# Side-chain swaps in a nanobody against an archaeal DUF6782 domain-containing protein

The target, a DUF6782 domain-containing protein from Archaea: MNSKERLKLSWKITNHINKKFCKNRLIIDKILFFNSIRKSKGCGVVHGFYDSNSKMIGIKNDISLIEQIETLCHELTHAYQHQIEKNNKLVHNKVGNKIFSKFMKSTEDILKISLSR

The starting nanobody, numbered sequentially along its chain: QVQLQESGGGLVQPGGSLRLSCAASGSTFGPVIMGWYRQDPGKGRELVALIFDDFQTHYAGSVKGRFTISRDNAKNTVYLEMSSLKPEDTAVYYCNAPEPENKYDFPDFWGQGTQVTVSS

This is the structural model for those sequences.
């Protein structure tokens, strides 16, 4: 799957999640793929980000498609927490894990795949 | 802890040029994203430009073609070359360089800002 196809897929997932769970209130200004080897010893390799200031999502280029889809669902969870729940501190907690699981399951359904998450 | 120091602001006439710099200290592996935001009086901060450690760039439409962002990964320093400056570019310019705490969480760090004034 080339980069243009991965971007189109990423927007398909994003628009689906926005419609189904966010009443189309989620704003994502850009989705891009990056080649960073950014890490610290405690963090491992960065897979993605959601930047609340620019409302951009970045996804690491050189990971598997399944990992990229999982990463996108994680970053959409952060966007949801920031924009819908009005939480400026992005955290992985019991509520966030439930949101992520819903996004993953719904994504599996529209793509007819198993993400094993 | 990451600390950001902006420099290069000042007073310039319309059509002039300035170069802003921002060095990130206290980062072991360097920020993935570095960028410039600006704040007009009475408004929130707006994006001016972003640059990734792979040198991909993103510009606000109002500055595209006039501003150039660049970075030195060895020095963890971001630059903003501003040309064809207009009075509308007058603002406090803030450097931003999120530092990852884990594979998904990037706490923000901001500089103190540097004033750019474009006026005759």
């Amino acid at each position: 799957m080339n980069s243009k196809e991965r971007l189109k897929l990423s927007w398909k997932i994003t628009n689906h999640i926005n419609k189904k769970f966010c009443k189309n209130r989620l704003i994502i200004d850009k989705i891009l793929f990056f080649n960073s080897i950014r890490k610290s010893k405690g963090c491992g390799v960065v897979h993605g980000f959601y930047d609340s200031n620019s409302k951009m999502i970045g996804i690491k280029n050189d990971i598997s498609l399944i990992e990229q889809i999982e990463t996108l669902c994680h970053e959409l969870t952060h966007a949801y927490q920031h924009q819908i729940e009005k939480n400026n501190k992005l955290v992985h907690n019991k509520v966030g894990n439930k949101i992520f699981s819903k996004f993953m399951k719904s994504t599996e359904d529209i793509l007819k795949i198993s993400l094993s998450r | 802890q990451v600390q950001l120091q902006e420099s290069g602001g000042g007073l310039v006439q319309p059509g002039g040029s300035l170069r802003l710099s921002c060095a990130a200290s206290g980062s072991t592996f360097g920020p993935v994203i570095m960028g410039w935001y600006r704040q007009d009086p009475g408004k929130g901060r707006e994006l001016v430009a972003l640059i990734f450690d792979d040198f991909q760039t993103h510009y606000a439409g109002s500055v595209k073609g006039r501003f150039t962002i660049s970075r030195d990964n060895a020095k963890n320093t971001v630059y903003l070359e501003m040309s064809s400056l207009k009075p509308e570019d007058t603002a406090v310019y803030y450097c931003n360089a999120p530092e990852p705490e884990n594979k998904y969480d990037f706490p923000d760090f901001w500089g103190q800002g540097t004033q750019v004034t474009v006026s005759s």

All structures and binding effects described here were computed, not measured.

## Trial 1: K103R and F106L

With K103R and F106L in CDR3, the nanobody was predicted to bind more weakly than the starting design, the first incumbent. Its Lys103 had rested against target His47, and its Phe106 against target Val46 and Phe49. Although the swaps conserved charge and hydrophobicity, the variant could not be placed reliably, leaving the cause open.

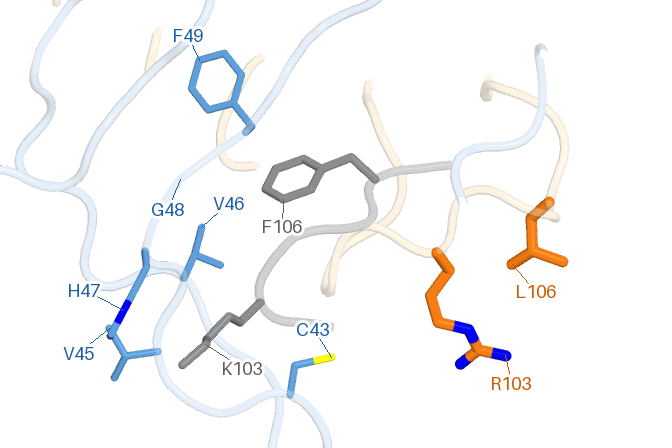
K103R and F106L laid onto the earlier pose near target Val46, His47 and Phe49, with old side chains gray, new ones orange and target residues blue. Only one of the repeated predictions is pictured each time, with dashes for its possible hydrogen bonds; the description keeps to bonds found in a majority of the models.

## Trial 2: P31Q, V32E and D54H

Together, P31Q, V32E and D54H were predicted to be damaging. In CDR1, Pro31 and Val32 had grazed the target around Arg38, while Asp54 of CDR2 had hydrogen-bonded to the backbone of target Asn35. No dependable model emerged to show what the new side chains did.

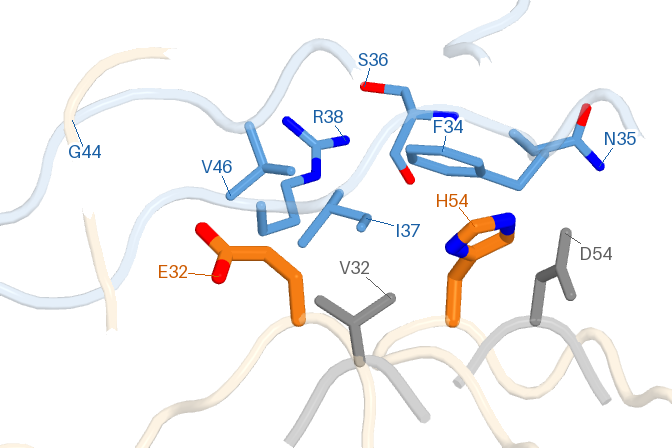
V32E and D54H beside target Phe34, Asn35, Ser36 and Arg38.

## Trial 3: P31R and H58N

Weaker binding was predicted for P31R with H58N. The binder's His58 had leaned on target Met56, and asparagine offers less surface for such packing. Arginine at position 31 might also have been repelled by target Arg38, but the variant's placement was too uncertain to check either idea.

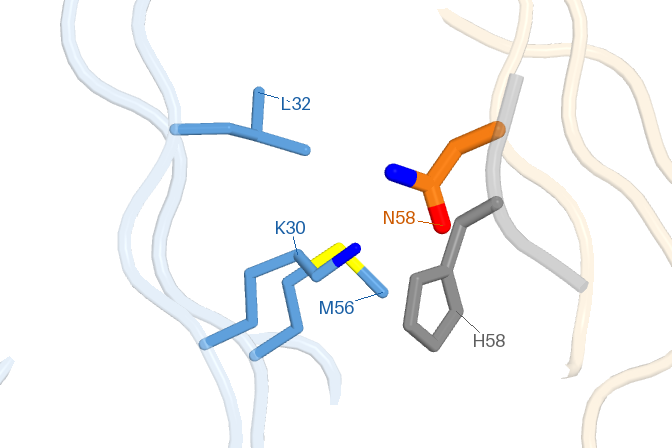
H58N near target Lys30, Leu32 and Met56.

## Trial 4: F29W, L50S and E99Y

The variant carrying F29W, L50S and E99Y was predicted to bind more weakly. Binder Phe29 had lain against target Ser40 and Lys41, and binder Leu50 against target Met56; Glu99 in CDR3 had no lasting partner. Without a trustworthy pose, the effect of added aromatic bulk could not be separated from that of losing leucine.

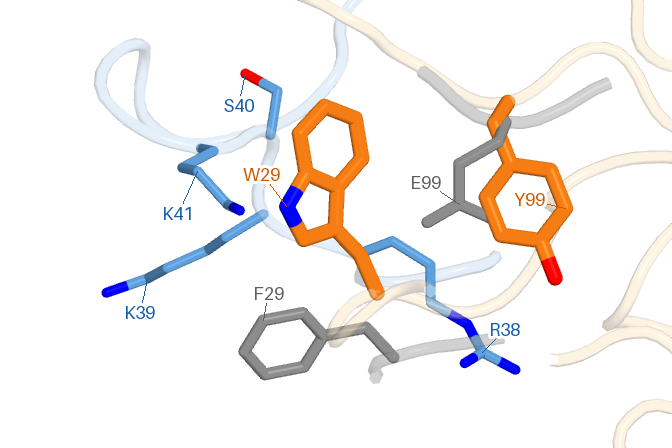
F29W and E99Y with the target loop from Arg38 to Lys41.

## Trial 5: F29S and K103R

Pairing F29S with K103R was predicted to be damaging, so the starting design remained the incumbent. The swaps removed the ring beside target Ser40 and Lys41 and enlarged the cation beside target His47. The resulting complex was too poorly defined to implicate either.

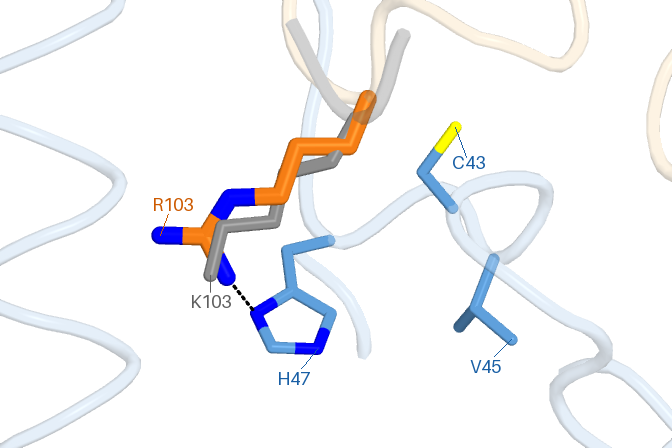
K103R near target Cys43, Val45 and His47.

## Trial 6: P31I, P98R and F106L

After P31I, P98R and F106L, the nanobody was predicted to bind far more tightly, and it became the incumbent. Its Pro98 had made no steady contact, whereas Arg98 formed a salt bridge with target Asp51. A close approach between that aspartate and the like-charged binder Asp108 also disappeared.

In CDR1, Ile31 made a backbone hydrogen bond to target Arg38, which proline had only brushed; replacing proline frees an amide hydrogen and relaxes the backbone. In CDR3, Leu106 preserved the packing against target Val46 and Phe49. Better charge pairing and the new bond plausibly outweighed lost CDR2 contacts with target Leu32 and Asn35, though no swap was isolated.

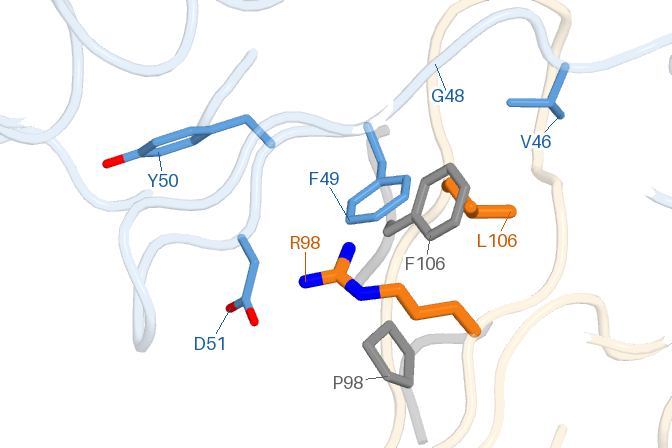
F106L and P98R with target Val46, Phe49 and Asp51.

## Trial 7: F52E, H58T and P100I

Against the new incumbent, F52E, H58T and P100I were predicted to be damaging. Binder Glu52 hydrogen-bonded to the target backbone at Asn35 and Ser36 but lacked phenylalanine's contact with target Phe49. Binder Thr58 met target Leu32 instead of Lys30 and Met56, and binder Ile100 met target Arg38, Lys39 and Ser40 instead of Val46. The new contacts may not have repaid the lost hydrophobic packing.

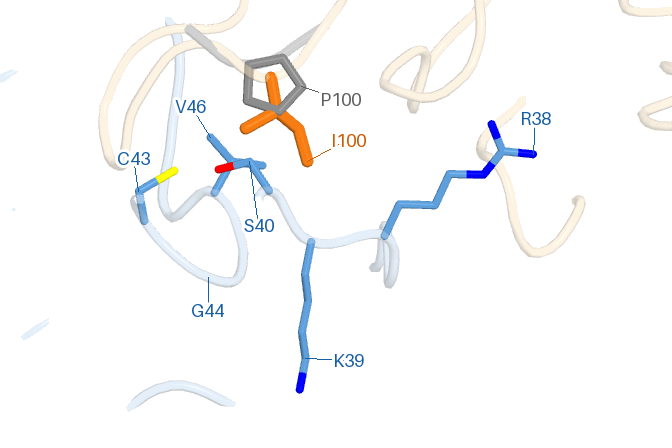
P100I among target Arg38, Lys39, Ser40 and Val46.

## Trial 8: V32T, I33M and L106Q

Much weaker binding was predicted for V32T, I33M and L106Q. The contacts did not readily explain this: binder Thr32 reached target Arg38, binder Met33 still met target Phe49, and binder Gln106 kept leucine's partners while hydrogen-bonding to the backbone of target Gly48. One possible cost was stripping water from glutamine's polar amide beside a hydrophobic patch.

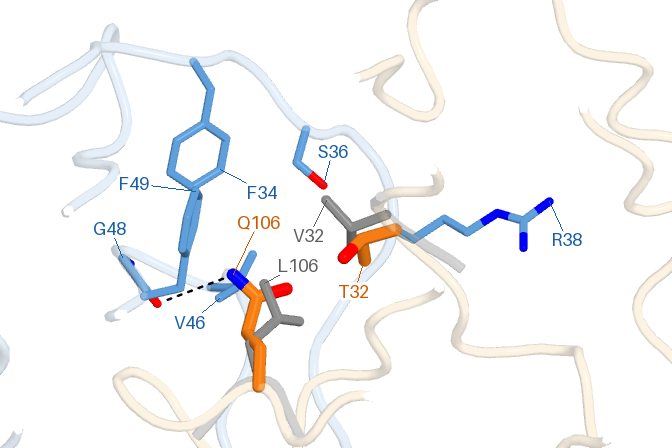
L106Q and V32T with target Arg38, Val46, Gly48 and Phe49.

## Trial 9: G30D and K103S

The combination of G30D and K103S was predicted to be severely damaging. Binder Asp30 only skimmed target Arg38 and Lys39, forming no salt bridge. Binder Ser103 shared a backbone hydrogen bond with target His47 but lacked lysine's packing against it. Either an unpaired charge or the shortened side chain could have been responsible.

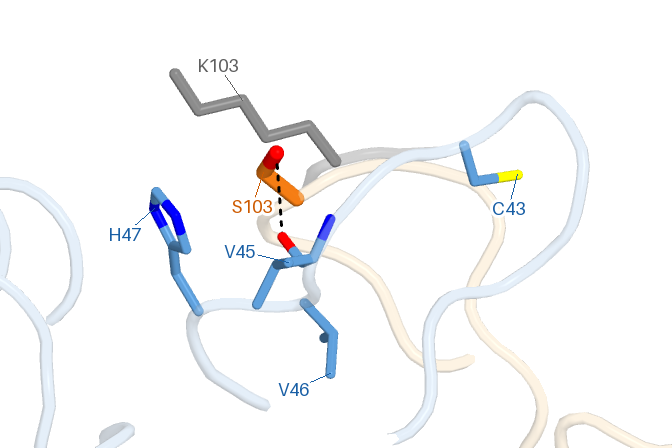
K103S beside target Val45, Val46 and His47.

## Trial 10: I31V and L106R

With I31V and L106R, the design was predicted to bind far more weakly. Neither new residue held a steady contact, so position 31 lost its backbone bond to target Arg38, and position 106 its packing against target Val46 and Phe49. Other CDR3 contacts rearranged, with Tyr104 leaving target His74. A charged side chain probably suited the hydrophobic patch poorly, although valine may have contributed.

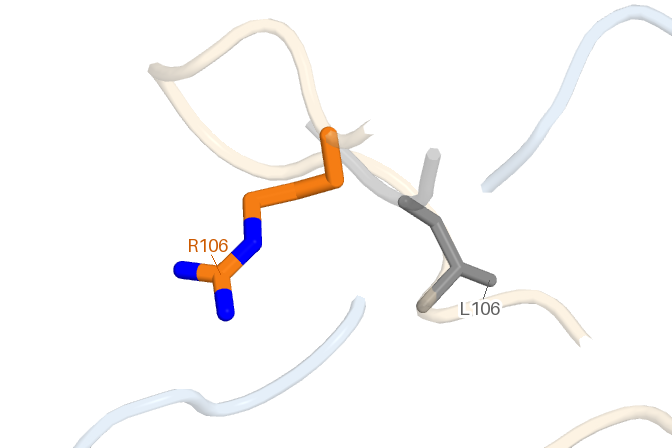
L106R with the old binder laid onto the new pose and no target residue near enough to draw.

## Trial 11: F29L and D105P

F29L with D105P was predicted to be highly damaging. Binder Phe29 had by now settled against target Cys43, and binder Asp105 lay at the fringe of target His78 and His92. Proline might have distorted CDR3 between the packing residues Tyr104 and Leu106, but no reliable structure was available to support this.

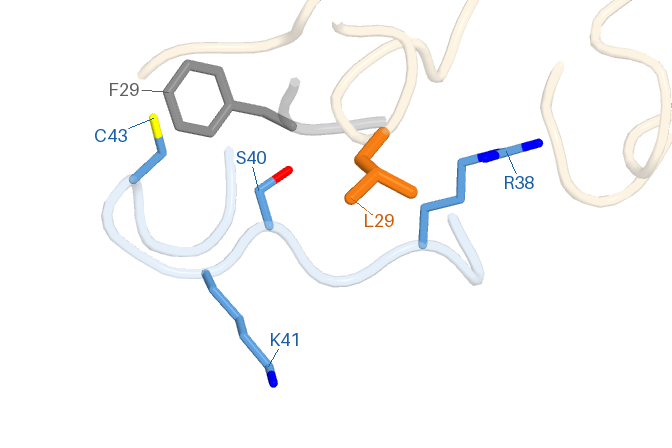
F29L laid onto the earlier pose near target Ser40, Lys41 and Cys43.

## Trial 12: K103R

On its own, K103R was predicted to be tolerated, with binding essentially unchanged, and it was not carried forward. Arginine retained the packing against target His47 and added backbone-to-backbone hydrogen bonds with target His47 and Gly48, while binder Leu50 left target Met56. Either long, basic side chain seemed adequate here, and the extra bonds brought no evident net gain.

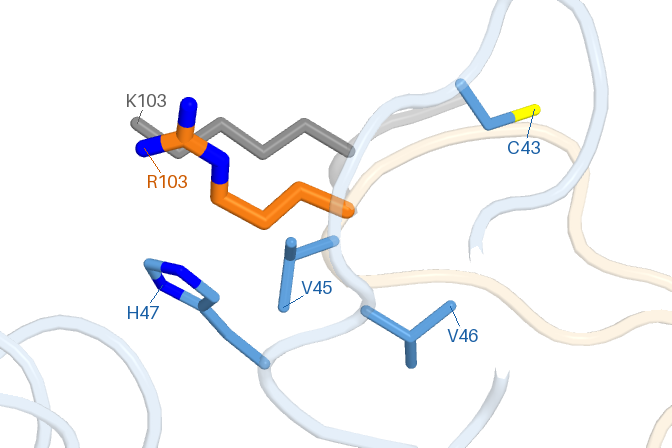
K103R alongside target Cys43, Val46 and His47.

## Trial 13: D53G and P100L

The D53G and P100L variant was predicted to bind much more weakly. Binder Asp53 had hydrogen-bonded to target Ser36 and to the backbone of target Ile37 and Arg38, while binder Pro100 had sat against target Val46. Glycine cannot supply a carboxylate's bonds, and losing proline may have loosened CDR3. The variant's own binding mode remained unresolved.

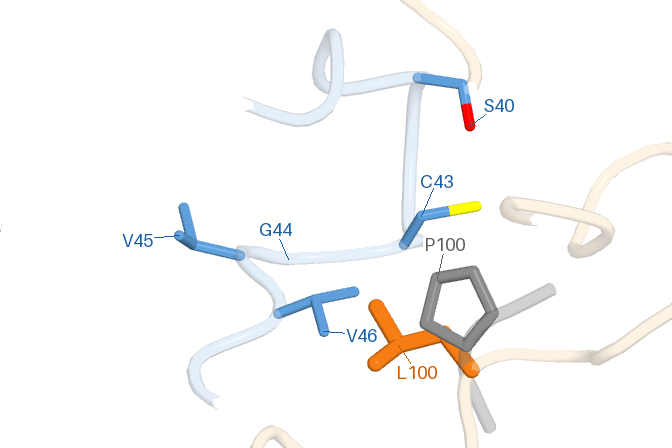
P100L near target Ser40, Cys43 and Val46.

## Trial 14: I31V and Q56Y

A large loss of affinity was predicted for I31V with Q56Y. The backbone of binder Ile31 had bonded to target Arg38, and binder Gln56 to the backbone of target Phe33. Bulky tyrosine may have been unable to stand in for glutamine, but no convincing pose was found, and I31V had now appeared in two damaging combinations.

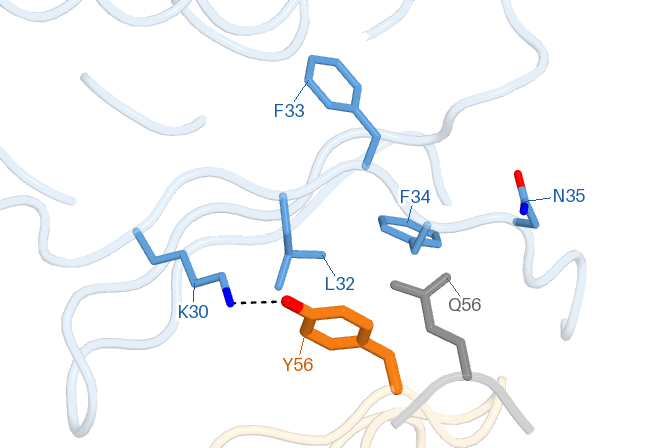
Q56Y beside target Leu32, Phe33, Phe34 and Asn35.

## Trial 15: F29S

The single swap F29S was predicted to be advantageous and joined the incumbent. Position 29 gave up packing against target Cys43 and gained a backbone hydrogen bond to target Arg38, suggesting that a smaller side chain let CDR1 settle against that residue. The same swap had fared poorly alongside K103R in the starting design, so its benefit may have depended on the surrounding sequence.

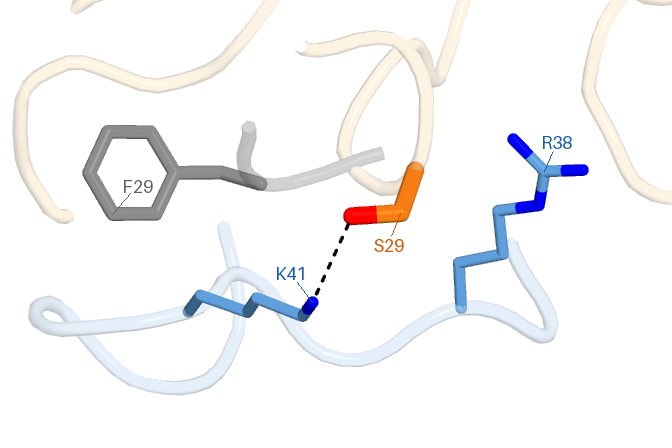
F29S near target Arg38 and Lys41, with the old binder laid onto the new pose.

## Trial 16: G30S and D54T

With G30S and D54T added, the nanobody was predicted to bind more tightly, and both were kept. Binder Ser30 hydrogen-bonded to the backbone of target Lys39, where glycine had lacked a stable partner. Binder Thr54 bonded to the backbone of target Asn35 and extended aspartate's packing to target Ser36 and Ile37. Small hydroxyl side chains appeared to suit this loop, although their shares were not separated and binder Asp53 lost its bond to target Ser36.

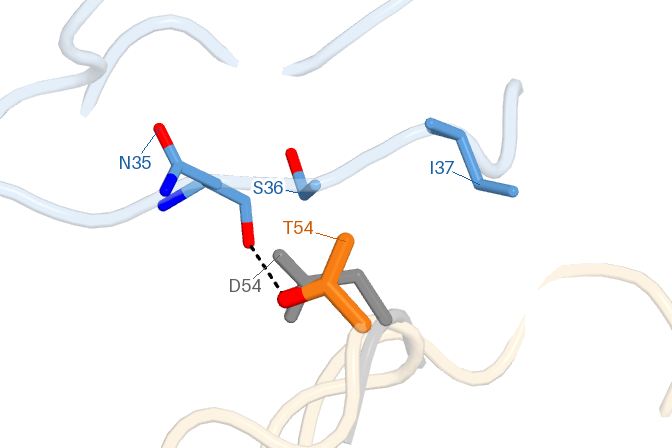
D54T with target Asn35, Ser36 and Ile37.

## Trial 17: I31L, D53F and P100T

Taken together, I31L, D53F and P100T were predicted to be strongly damaging. Binder Leu31 lost the bond to target Arg38, binder Phe53 traded aspartate's bonds to the target backbone for a glancing contact with target Ile37, and binder Thr100 scarcely reached target Val46. The binder's Thr28 and Thr54 also lost hydrogen bonds, suggesting that the network along this target loop was interdependent.

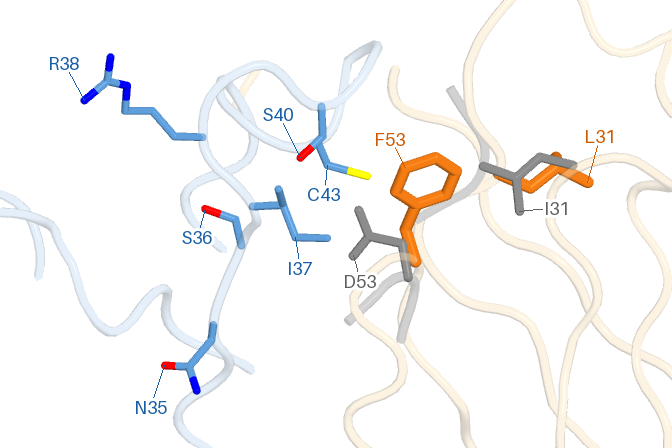
D53F and I31L with target Ser36, Ile37 and Arg38.

## Trial 18: T54N, Q56L and N102G

Far weaker binding was predicted for T54N, Q56L and N102G. Binder Asn54 still bonded to target Asn35 but no longer lay against target Ser36 and Ile37. Binder Leu56 stayed beside target Phe34 yet lacked glutamine's bonds to the backbone of target Phe33 and Asn35. These losses offered a plausible explanation, though glycine at the peripheral position 102 may also have made CDR3 more flexible.

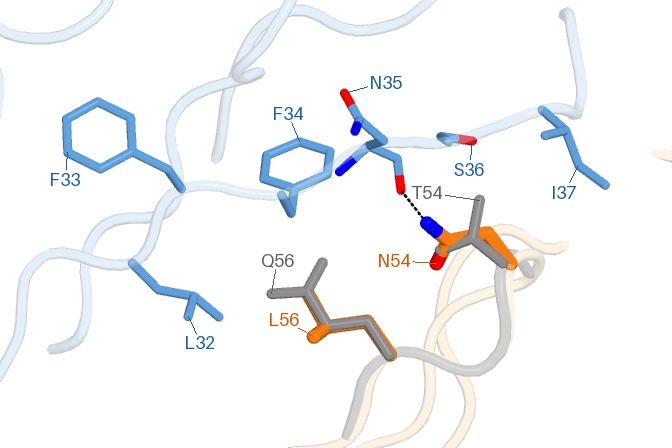
T54N and Q56L along target Leu32 to Ile37.

## What this target wants from a binder

The best design, from trial 16, carried F29S, G30S, P31I, D54T, P98R and F106L. Its interface was modelled with confidence, and it was predicted to bind far more tightly than the starting nanobody.

Its sequence: QVQLQESGGGLVQPGGSLRLSCAASGSTSSIVIMGWYRQDPGKGRELVALIFDTFQTHYAGSVKGRFTISRDNAKNTVYLEMSSLKPEDTAVYYCNAREPENKYDLPDFWGQGTQVTVSS

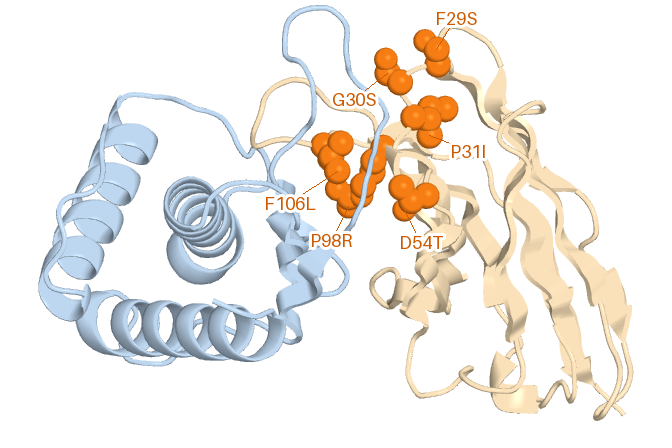
The final complex, with the target pale blue, the binder pale orange and side chains that differ from the start as orange spheres.

The predictions favored hydrogen bonds along the target stretch from Phe33 to Lys39, largely to its backbone. The binder supplied these through small hydroxyl residues at 30 and 54, aspartate at 53, glutamine at 56, and the backbones of Thr28 and Ile31. In this setting, serine was preferred to phenylalanine at 29.

Around target Phe34, Val46 and Phe49, they favored nonpolar side chains, namely the binder's Ile33, Phe52, Pro100 and Leu106. They also favored arginine at 98 opposite target Asp51, and accepted lysine or arginine at 103 against target His47. Binder Tyr104 covered target Thr71 and His74 but was never varied.

The predictions argued against polar or charged residues at 52 and 106, loss of hydrogen-bonding groups at 53 and 56, a short side chain at 103, proline at 105, and even conservative replacements of binder Ile31. Since these warnings came from combined swaps, each applies less certainly to a single position.